# Side-chain swaps in a nanobody against a reactive intermediate/imine deaminase

The target is a reactive intermediate/imine deaminase from Actinomycetes.

Target sequence: MSDVVRTQFADGRTRPYSASAAAGGTIFLCGQVPTRADGTTPADIAGQVRQAFDNLEAVLAEAGSTLSHLLKLTVYLADLDEFDAYNAAYLARLEGHPLPPRTTVQVAGFRGDKRIEIDAVAASTT

Starting nanobody, numbered sequentially along the chain: QVQLVESGGGVVQPGRSLRLSCAASGSGIIFSDMGWYRQAPGKQRELVASISRGGKYTNYADSVKGRFTISRDNSKNTMYLQMNSLKPEDTAVYYCYAFAIRSRGGIYTAAGDYWGQGTQVTVSS

Modelled complex:
Amino acid sequence: MSDVVRTQFADGRTRPYSASAAAGGTIFLCGQVPTRADGTTPADIAGQVRQAFDNLEAVLAEAGSTLSHLLKLTVYLADLDEFDAYNAAYLARLEGHPLPPRTTVQVAGFRGDKRIEIDAVAASTT
Amino acid sequence: QVQLVESGGGVVQPGRSLRLSCAASGSGIIFSDMGWYRQAPGKQRELVASISRGGKYTNYADSVKGRFTISRDNSKNTMYLQMNSLKPEDTAVYYCYAFAIRSRGGIYTAAGDYWGQGTQVTVSS
């Protein structure tokens, strides 16, 4: 029987969800939004993509994984008219990493000024 | 080649209006986020307003909220800044900004920040 291993957020604040949960070498991560440590959000889509991936990388590290060990990405966009800008920033941010399987869809919206959210599954490196 | 050409600047009295235009062009180029920045003498360039490609997301400097309105027409690749209730503090060179991309076979080139040469706005009593 495989135990479920969970991580919490490094900032110590209580949330109604874990940062990650893993079992059997597979890690599921909470959705990553482009919020900086000071609570602000980059104003443009390319900056939001970079910040969301930086946040993903941090949670992956806490969970014992890396951007090179992504098994699946699901990307939610507020506006598919921004697909090419998102995709260009995505490819630039993942330069040097294997590109994972990816789904990108438009959603009705996000709270505040967020324009992207990233949902990820990763393999443990441990 | 990406080109951004501003127009509509000039000299006006306080309380009057101006409308700036930025015509964006380039073969095979997609213009994503666009915006207006301004720079007064001796000051750093500051964001005035920005707009996403679909128009859903706009951002304004606090000093211009309620007086300026950004818009865009993607069929003409043109962005506008309607500047109402102008103040002497609005005097600056106004620059068009865009993030631009060329996509060819799933490969992105020319991806980056682009700037126009600027148009002068002078508000004097």
């Amino acid at each position: 029987m495989s135990d479920v291993v969970r991580t919490q957020f490094a900032d110590g604040r209580t949330r109604p969800y874990s940062a990650s949960a893993a079992a059997g070498g597979t890690i599921f991560l909470c959705g990553q939004v482009p919020t900086r440590a000071d609570g602000t959000t980059p104003a443009d889509i390319a900056g939001q993509v970079r910040q969301a991936f930086d946040n993903l990388e941090a949670v992956l590290a806490e969970a014992g994984s890396t951007l090179s060990h992504l098994l699946k990405l699901t990307v939610y966009l507020a506006d598919l008219d921004e697909f090419d800008a998102y995709n260009a920033a995505y490819l630039a941010r993942l330069e040097g990493h294997p590109l994972p399987p990816r789904t990108t869809v438009q959603v009705a919206g996000f709270r505040g000024d967020k324009r992207i959210e990233i949902d990820a599954v990763a393999a443990s490196t441990t | 080649q990406v080109q951004l050409v501003e127009s509509g600047g000039g000299v006006v009295q306080p309380g009057r209006s101006l409308r700036l235009s930025c015509a964006a062009s380039g073969s095979g180029i997609i213009f994503s986020d666009m915006g207006w920045y301004r720079q007064a003498p001796g000051k750093q360039r500051e964001l005035v307003a920005s707009i996403s490609r679909g128009g859903k997301y706009t951002n304004y400097a606090d000093s211009v909220k309620g007086r300026f309105t950004i818009s865009r027409d993607n069929s003409k690749n043109t962005m506008y800044l309607q500047m109402n209730s102008l103040k002497p503090e609005d005097t600056a060179v106004y620059y068009c900004y865009a993030f631009a991309i060329r996509s060819r076979g799933g490969i992105y080139t020319a991806a980056g920040d682009y700037w126009g040469q600027g148009t002068q706005v002078t508000v004097s009593s």

Every structure described here, and every gain or loss in binding, is a computational estimate rather than a measurement.

## Methionine in place of Phe99

Methionine in place of Phe99, in the binder's CDR3 loop, is predicted to be unfavorable for binding. The phenylalanine rests against the target's helical residues Ala46 and Ala85, whereas the variant cannot be placed reliably. A flat ring probably covers these small methyl groups better than a flexible chain does. The starting design remains the current lead.

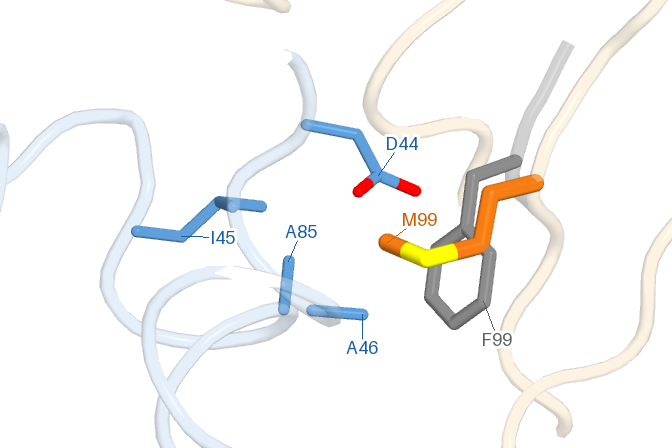
Methionine (orange) in place of Phe99 (gray), with target residues Asp44, Ile45, Ala46 and Ala85 (blue). In every panel, a dashed line is a polar contact in that particular model; some don't hold up in repeat predictions, and the text doesn't count them.

## Methionine in place of Ser32

When methionine replaces Ser32 in CDR1 of the current lead, predicted binding declines sharply. The serine only grazes the target's Ile45 and Ala85, and the variant has no dependable binding geometry. Such light contacts explain little, though the site may lack room for a longer side chain.

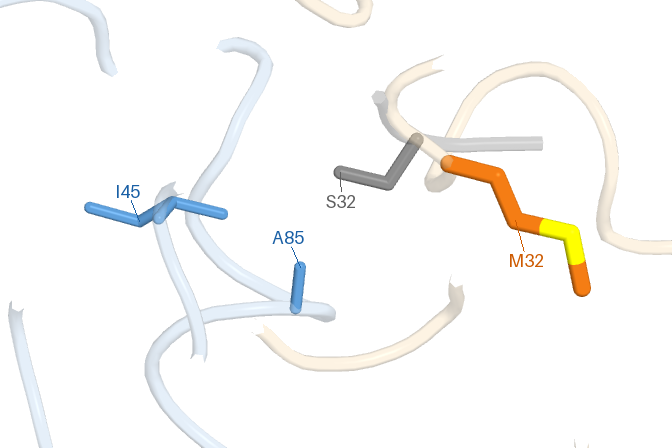
Methionine in place of Ser32, beside target Ile45 and Ala85.

## Aspartate in place of Tyr57

If the binder takes on aspartate in place of Tyr57, its engagement with the target will likely be severely impaired. This CDR2 tyrosine lies against target Ala78 and Arg115, and without it the docking is uncertain. Aspartate could in principle pair with arginine, but the broad aromatic surface appears to be worth more.

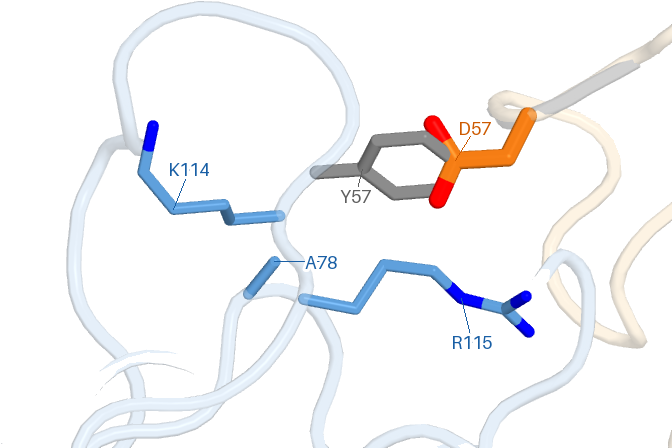
Aspartate in place of Tyr57, with target Ala78, Lys114 and Arg115.

## Lysine in place of Asp33

With lysine in place of Asp33 in CDR1, the variant's modelled grip is far looser than before. The aspartate touches target Asp44 and forms a salt bridge with Arg115, despite the like charge of nearby Glu82. No clear arrangement emerges for lysine. Although the target is acidic here, reversing the charge probably turns the attraction to Arg115 into repulsion.

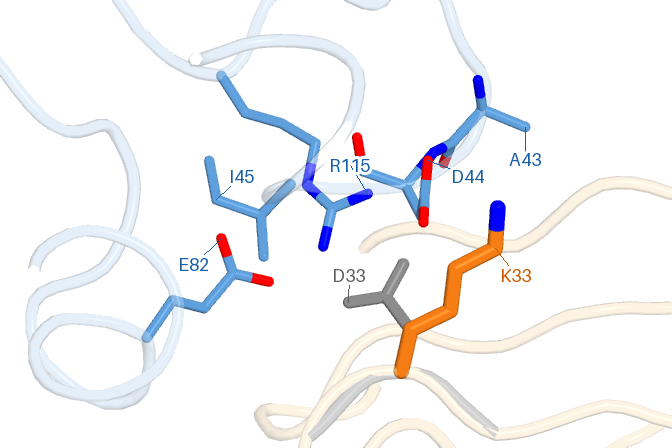
Lysine in place of Asp33, near target Asp44, Glu82 and Arg115.

## Tryptophan in place of Lys56

Relative to the current lead, tryptophan in place of Lys56 greatly weakens the predicted association. The CDR2 lysine donates a hydrogen bond to the backbone of target Ala78, while the variant's position is unresolved. A rigid, neutral indole is presumably a poor substitute for a flexible cation close to the target's Asp79.

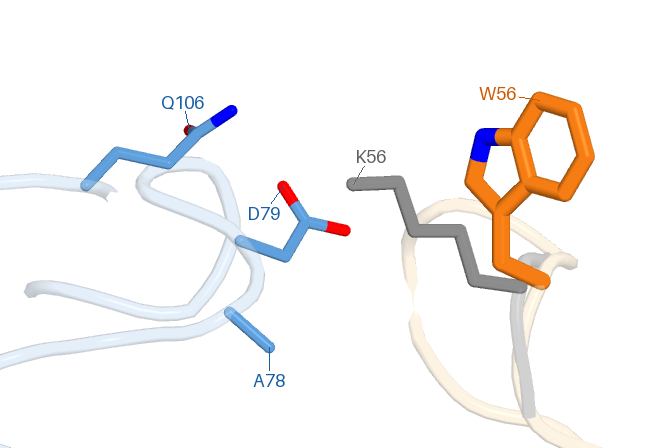
Tryptophan in place of Lys56, with target Ala78, Asp79 and Gln106.

## Tyrosine in place of Thr109

For tyrosine in place of Thr109 in CDR3, the computed outcome is strongly positive for binding. Threonine makes no lasting contact, but tyrosine reaches Leu91 on a target helix, plausibly burying more nonpolar surface. Elsewhere, binder Lys56 gains a salt bridge with target Asp79. This variant becomes the current lead.

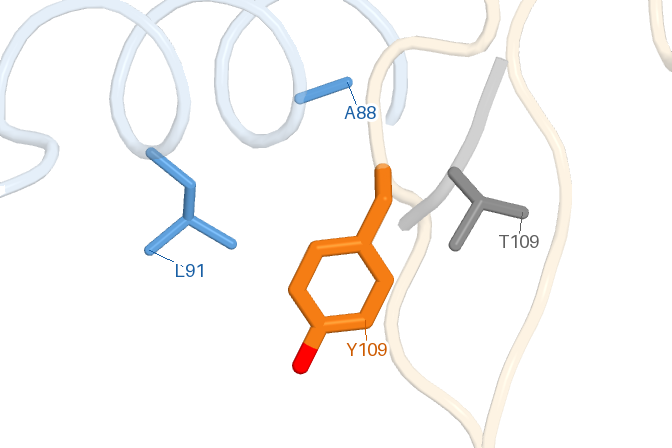
Tyrosine in place of Thr109, beside target Ala88 and Leu91.

## Glycine in place of Ser52

Glycine in place of Ser52 is predicted to be highly unfavorable for binding. The serine merely brushes target Glu82 and Arg115, so its contacts do not explain why the variant lacks a well-defined placement. Glycine may make CDR2 too flexible to hold its neighbors in position.

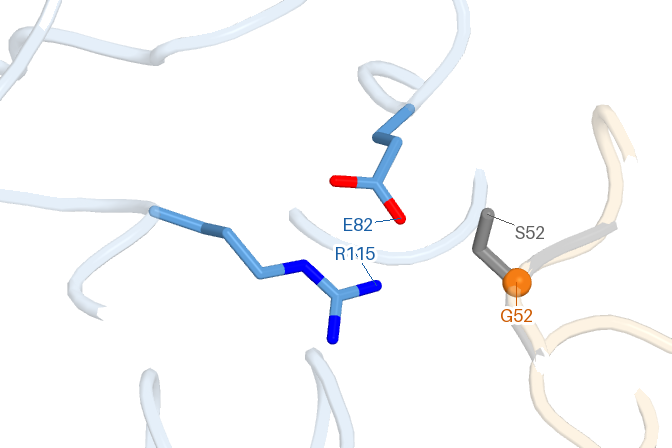
Glycine in place of Ser52, with target Glu82 and Arg115.

## Lysine in place of Asn59

When lysine replaces Asn59 in CDR2, predicted binding improves. Asparagine scarcely reaches the target's loop residues Ala43 and Asp113. The longer lysine lies against Ala43, forms a salt bridge with that aspartate and hydrogen-bonds to the backbone of target Thr41. Both reach and charge seem useful, and the swap joins Tyr109 in the current lead.

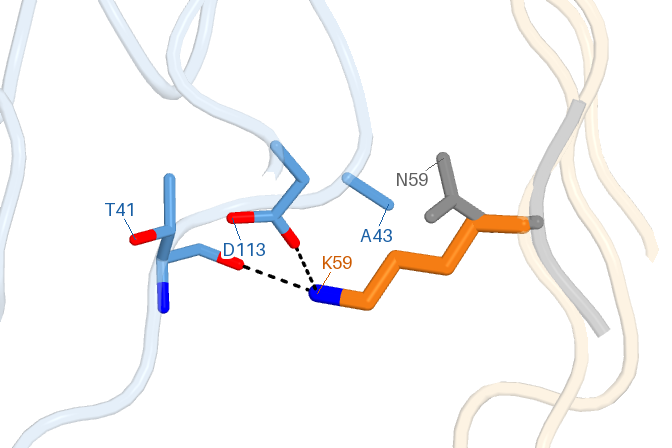
Lysine in place of Asn59, with target Thr41, Ala43 and Asp113.

## Tyrosine in place of Phe99 and lysine in place of Tyr109

If the binder takes on tyrosine in place of Phe99 and lysine in place of Tyr109, its engagement will likely be badly impaired. In the current lead, Phe99 covers target Ala46, Ala88 and Ala89, and Tyr109 meets Leu91. The variant yields no trustworthy complex. Both CDR3 swaps add polarity opposite nonpolar surfaces, a plausible cost, but their effects cannot be separated.

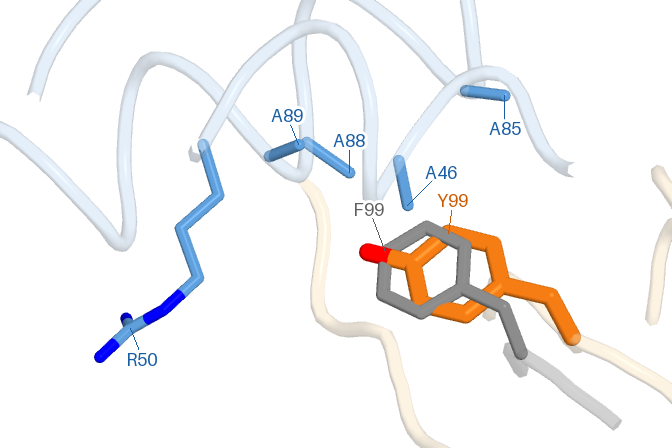
Tyrosine in place of Phe99, with target Ala46, Arg50, Ala85, Ala88 and Ala89.

## Tryptophan in place of the binder's Asp113

With tryptophan in place of the binder's own Asp113, in CDR3, the modelled grip is much looser. A salt bridge to target Arg50 gives way to contact with target Asp44. Binder Lys56 and Tyr57 also lose their hold on target Asp79, and framework Leu47 leaves target Ala43. New contacts from binder Tyr57 to Ala78 and from binder Ile101 to Ala85 apparently cannot compensate for the lost charge pairs.

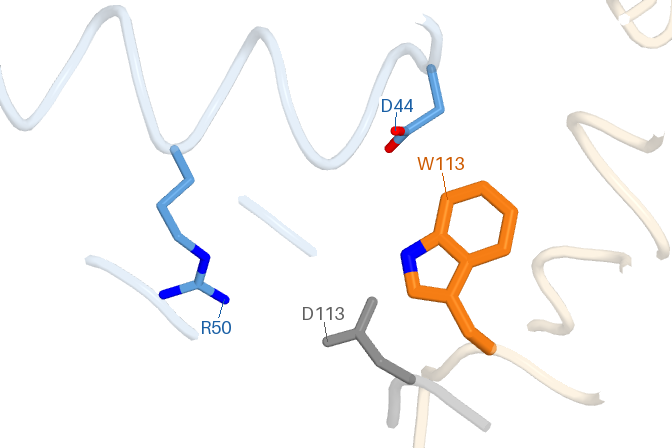
Tryptophan in place of binder Asp113, with target Asp44 and Arg50.

## Isoleucine in place of Ser50 and lysine in place of Gly54

Relative to the current lead, isoleucine in place of Ser50 together with lysine in place of Gly54 strengthens the predicted association. Serine hardly meets target Ala43, whereas isoleucine fits against both Ala43 and Asp44. Lysine forms a salt bridge with target Asp81, where glycine has no stable partner.

The surroundings adjust too. Binder Lys56 pairs with Asp81, while Lys59 and Tyr97 settle against target Asp113 and Asp44, respectively. Binder Tyr57 leaves target Asp79 and Glu82, and Lys59 gives up its bond to Thr41. Neither CDR2 swap can be credited alone, and both pass into the current lead.

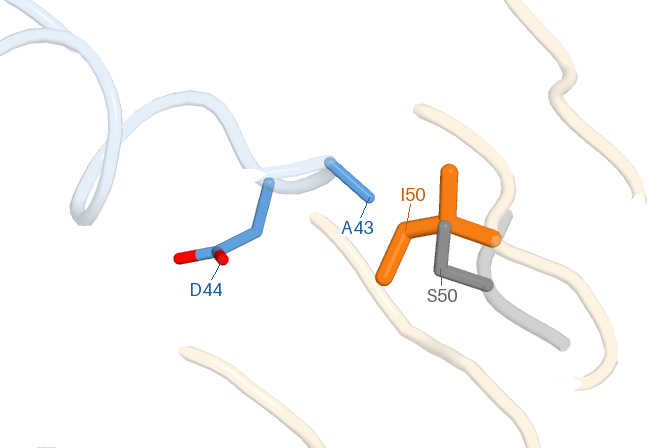
Isoleucine in place of Ser50, beside target Ala43 and Asp44.

## Aspartate in place of Tyr97

For aspartate in place of Tyr97 in CDR3, the computed outcome is negative for binding. Tyrosine both leans on target Asp44 and hydrogen-bonds to it. Aspartate keeps no regular contact, and binder Lys59 slips off target Ala43. The new side chain is probably too short, and it carries no comparable donor.

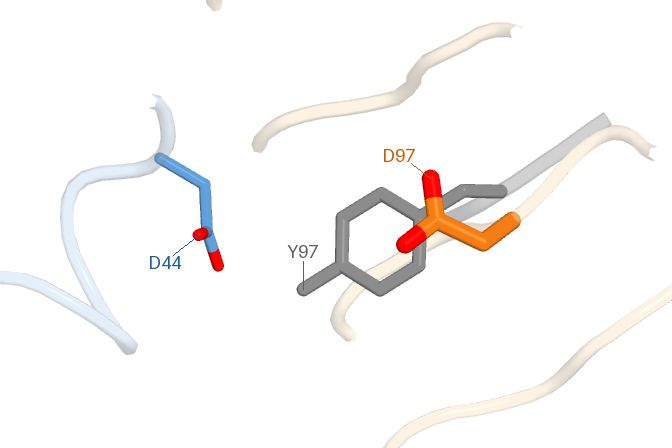
Aspartate in place of Tyr97, with target Asp44.

## Glycine in place of Lys54 and asparagine in place of Lys59

Glycine in place of Lys54, combined with asparagine in place of Lys59, is predicted to be very unfavorable for binding. Position 54 loses target Asp81 altogether, and position 59 trades its salt bridge with target Asp113 for a hydrogen bond. Ile50 is still present, so the two CDR2 lysines appear to matter jointly, although this variant does not reveal the share of each.

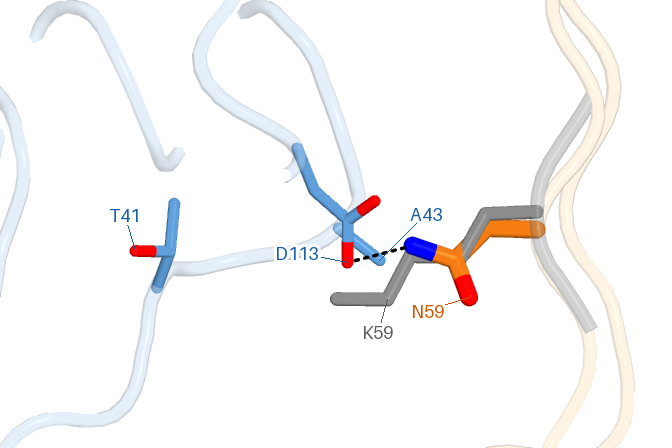
Asparagine in place of Lys59, with target Thr41, Ala43 and Asp113.

## Arginine in place of Ser52

When arginine replaces Ser52 in CDR2, predicted binding falls steeply. Unlike the lightly engaged serine, arginine forms salt bridges with target Asp79 and Glu82. However, it also approaches the positive Arg115 of the target, and binder Lys59 loses contact with Ala43. Repulsion or crowding may outweigh the new pairs. Taken with the glycine variant, this suggests a site suited to a small side chain.

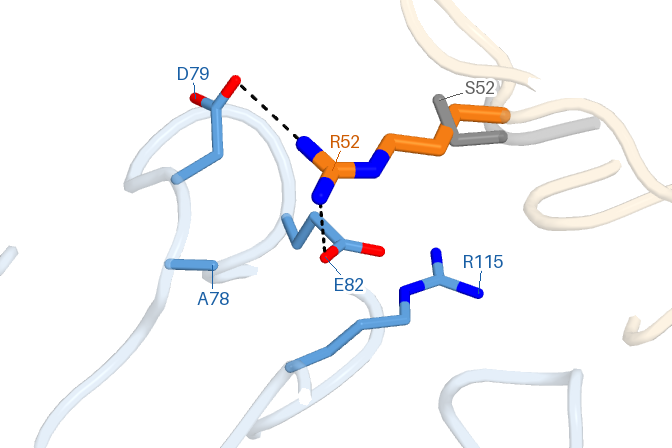
Arginine in place of Ser52, with target Ala78, Asp79, Glu82 and Arg115.

## Leucine in place of Tyr97

If the binder takes on leucine in place of Tyr97, its engagement will likely be greatly impaired. As with aspartate, the hydrogen bond and packing with target Asp44 disappear, and binder Lys59 parts from Ala43. Since acidic and nonpolar replacements both fall short, tyrosine's combination of length and hydroxyl is probably what counts.

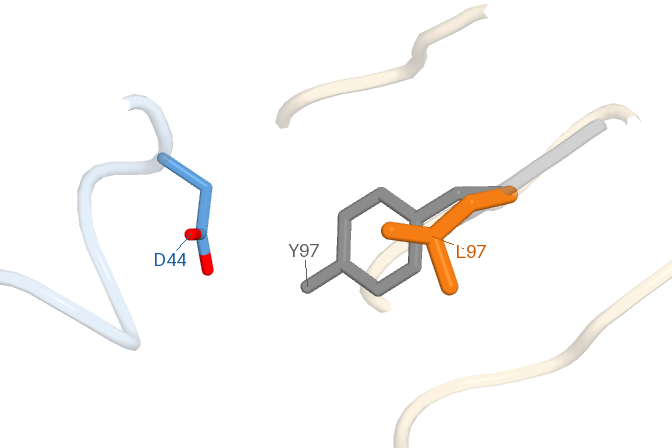
Leucine in place of Tyr97, with target Asp44.

## The resulting design

The best design overall carries Ile50, Lys54, Lys59 and Tyr109. It is predicted to bind far better than the starting nanobody, and its interface is modelled with confidence.

Final sequence: QVQLVESGGGVVQPGRSLRLSCAASGSGIIFSDMGWYRQAPGKQRELVAIISRKGKYTKYADSVKGRFTISRDNSKNTMYLQMNSLKPEDTAVYYCYAFAIRSRGGIYYAAGDYWGQGTQVTVSS

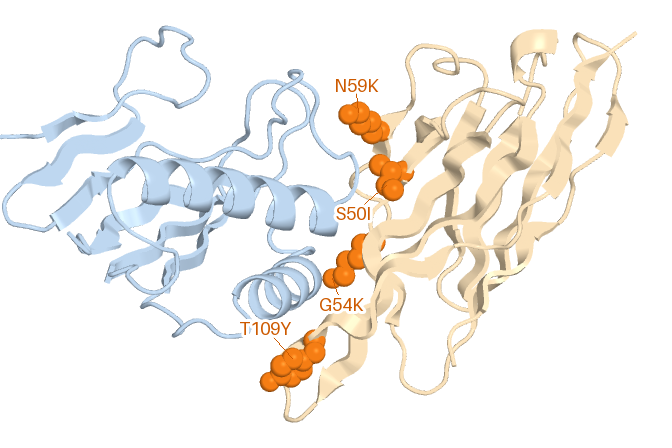
The final complex, with the target in pale blue, the binder in pale orange and the side chains that differ from the start as orange spheres.

## What this target asks of a binder

The predictions favor aromatic CDR3 side chains against the nonpolar faces of the target's helices, with Phe99 over the alanine patch and Tyr109 on Leu91. At the target's Ala43–Asp44 loop, they favor a long hydrogen-bond donor, Tyr97, and accommodate Ile50, whose separate contribution is unknown.

They also favor charges matched to individual partners. Binder Lys54 and Lys56 face target Asp81, and Lys59 faces target Asp113. The binder's Asp33 and Asp113 answer the target's Arg115 and Arg50, respectively.

The changes to avoid, by the same estimates, are replacing those aspartates, stripping CDR2 of its lysines, giving up the rings at binder positions 57, 97 and 99, enlarging Ser32 or Ser52, and reducing Ser52 to glycine. Although much of this surface is acidic, added positive charge is disfavored at positions 33 and 52, both close to the target's Arg115.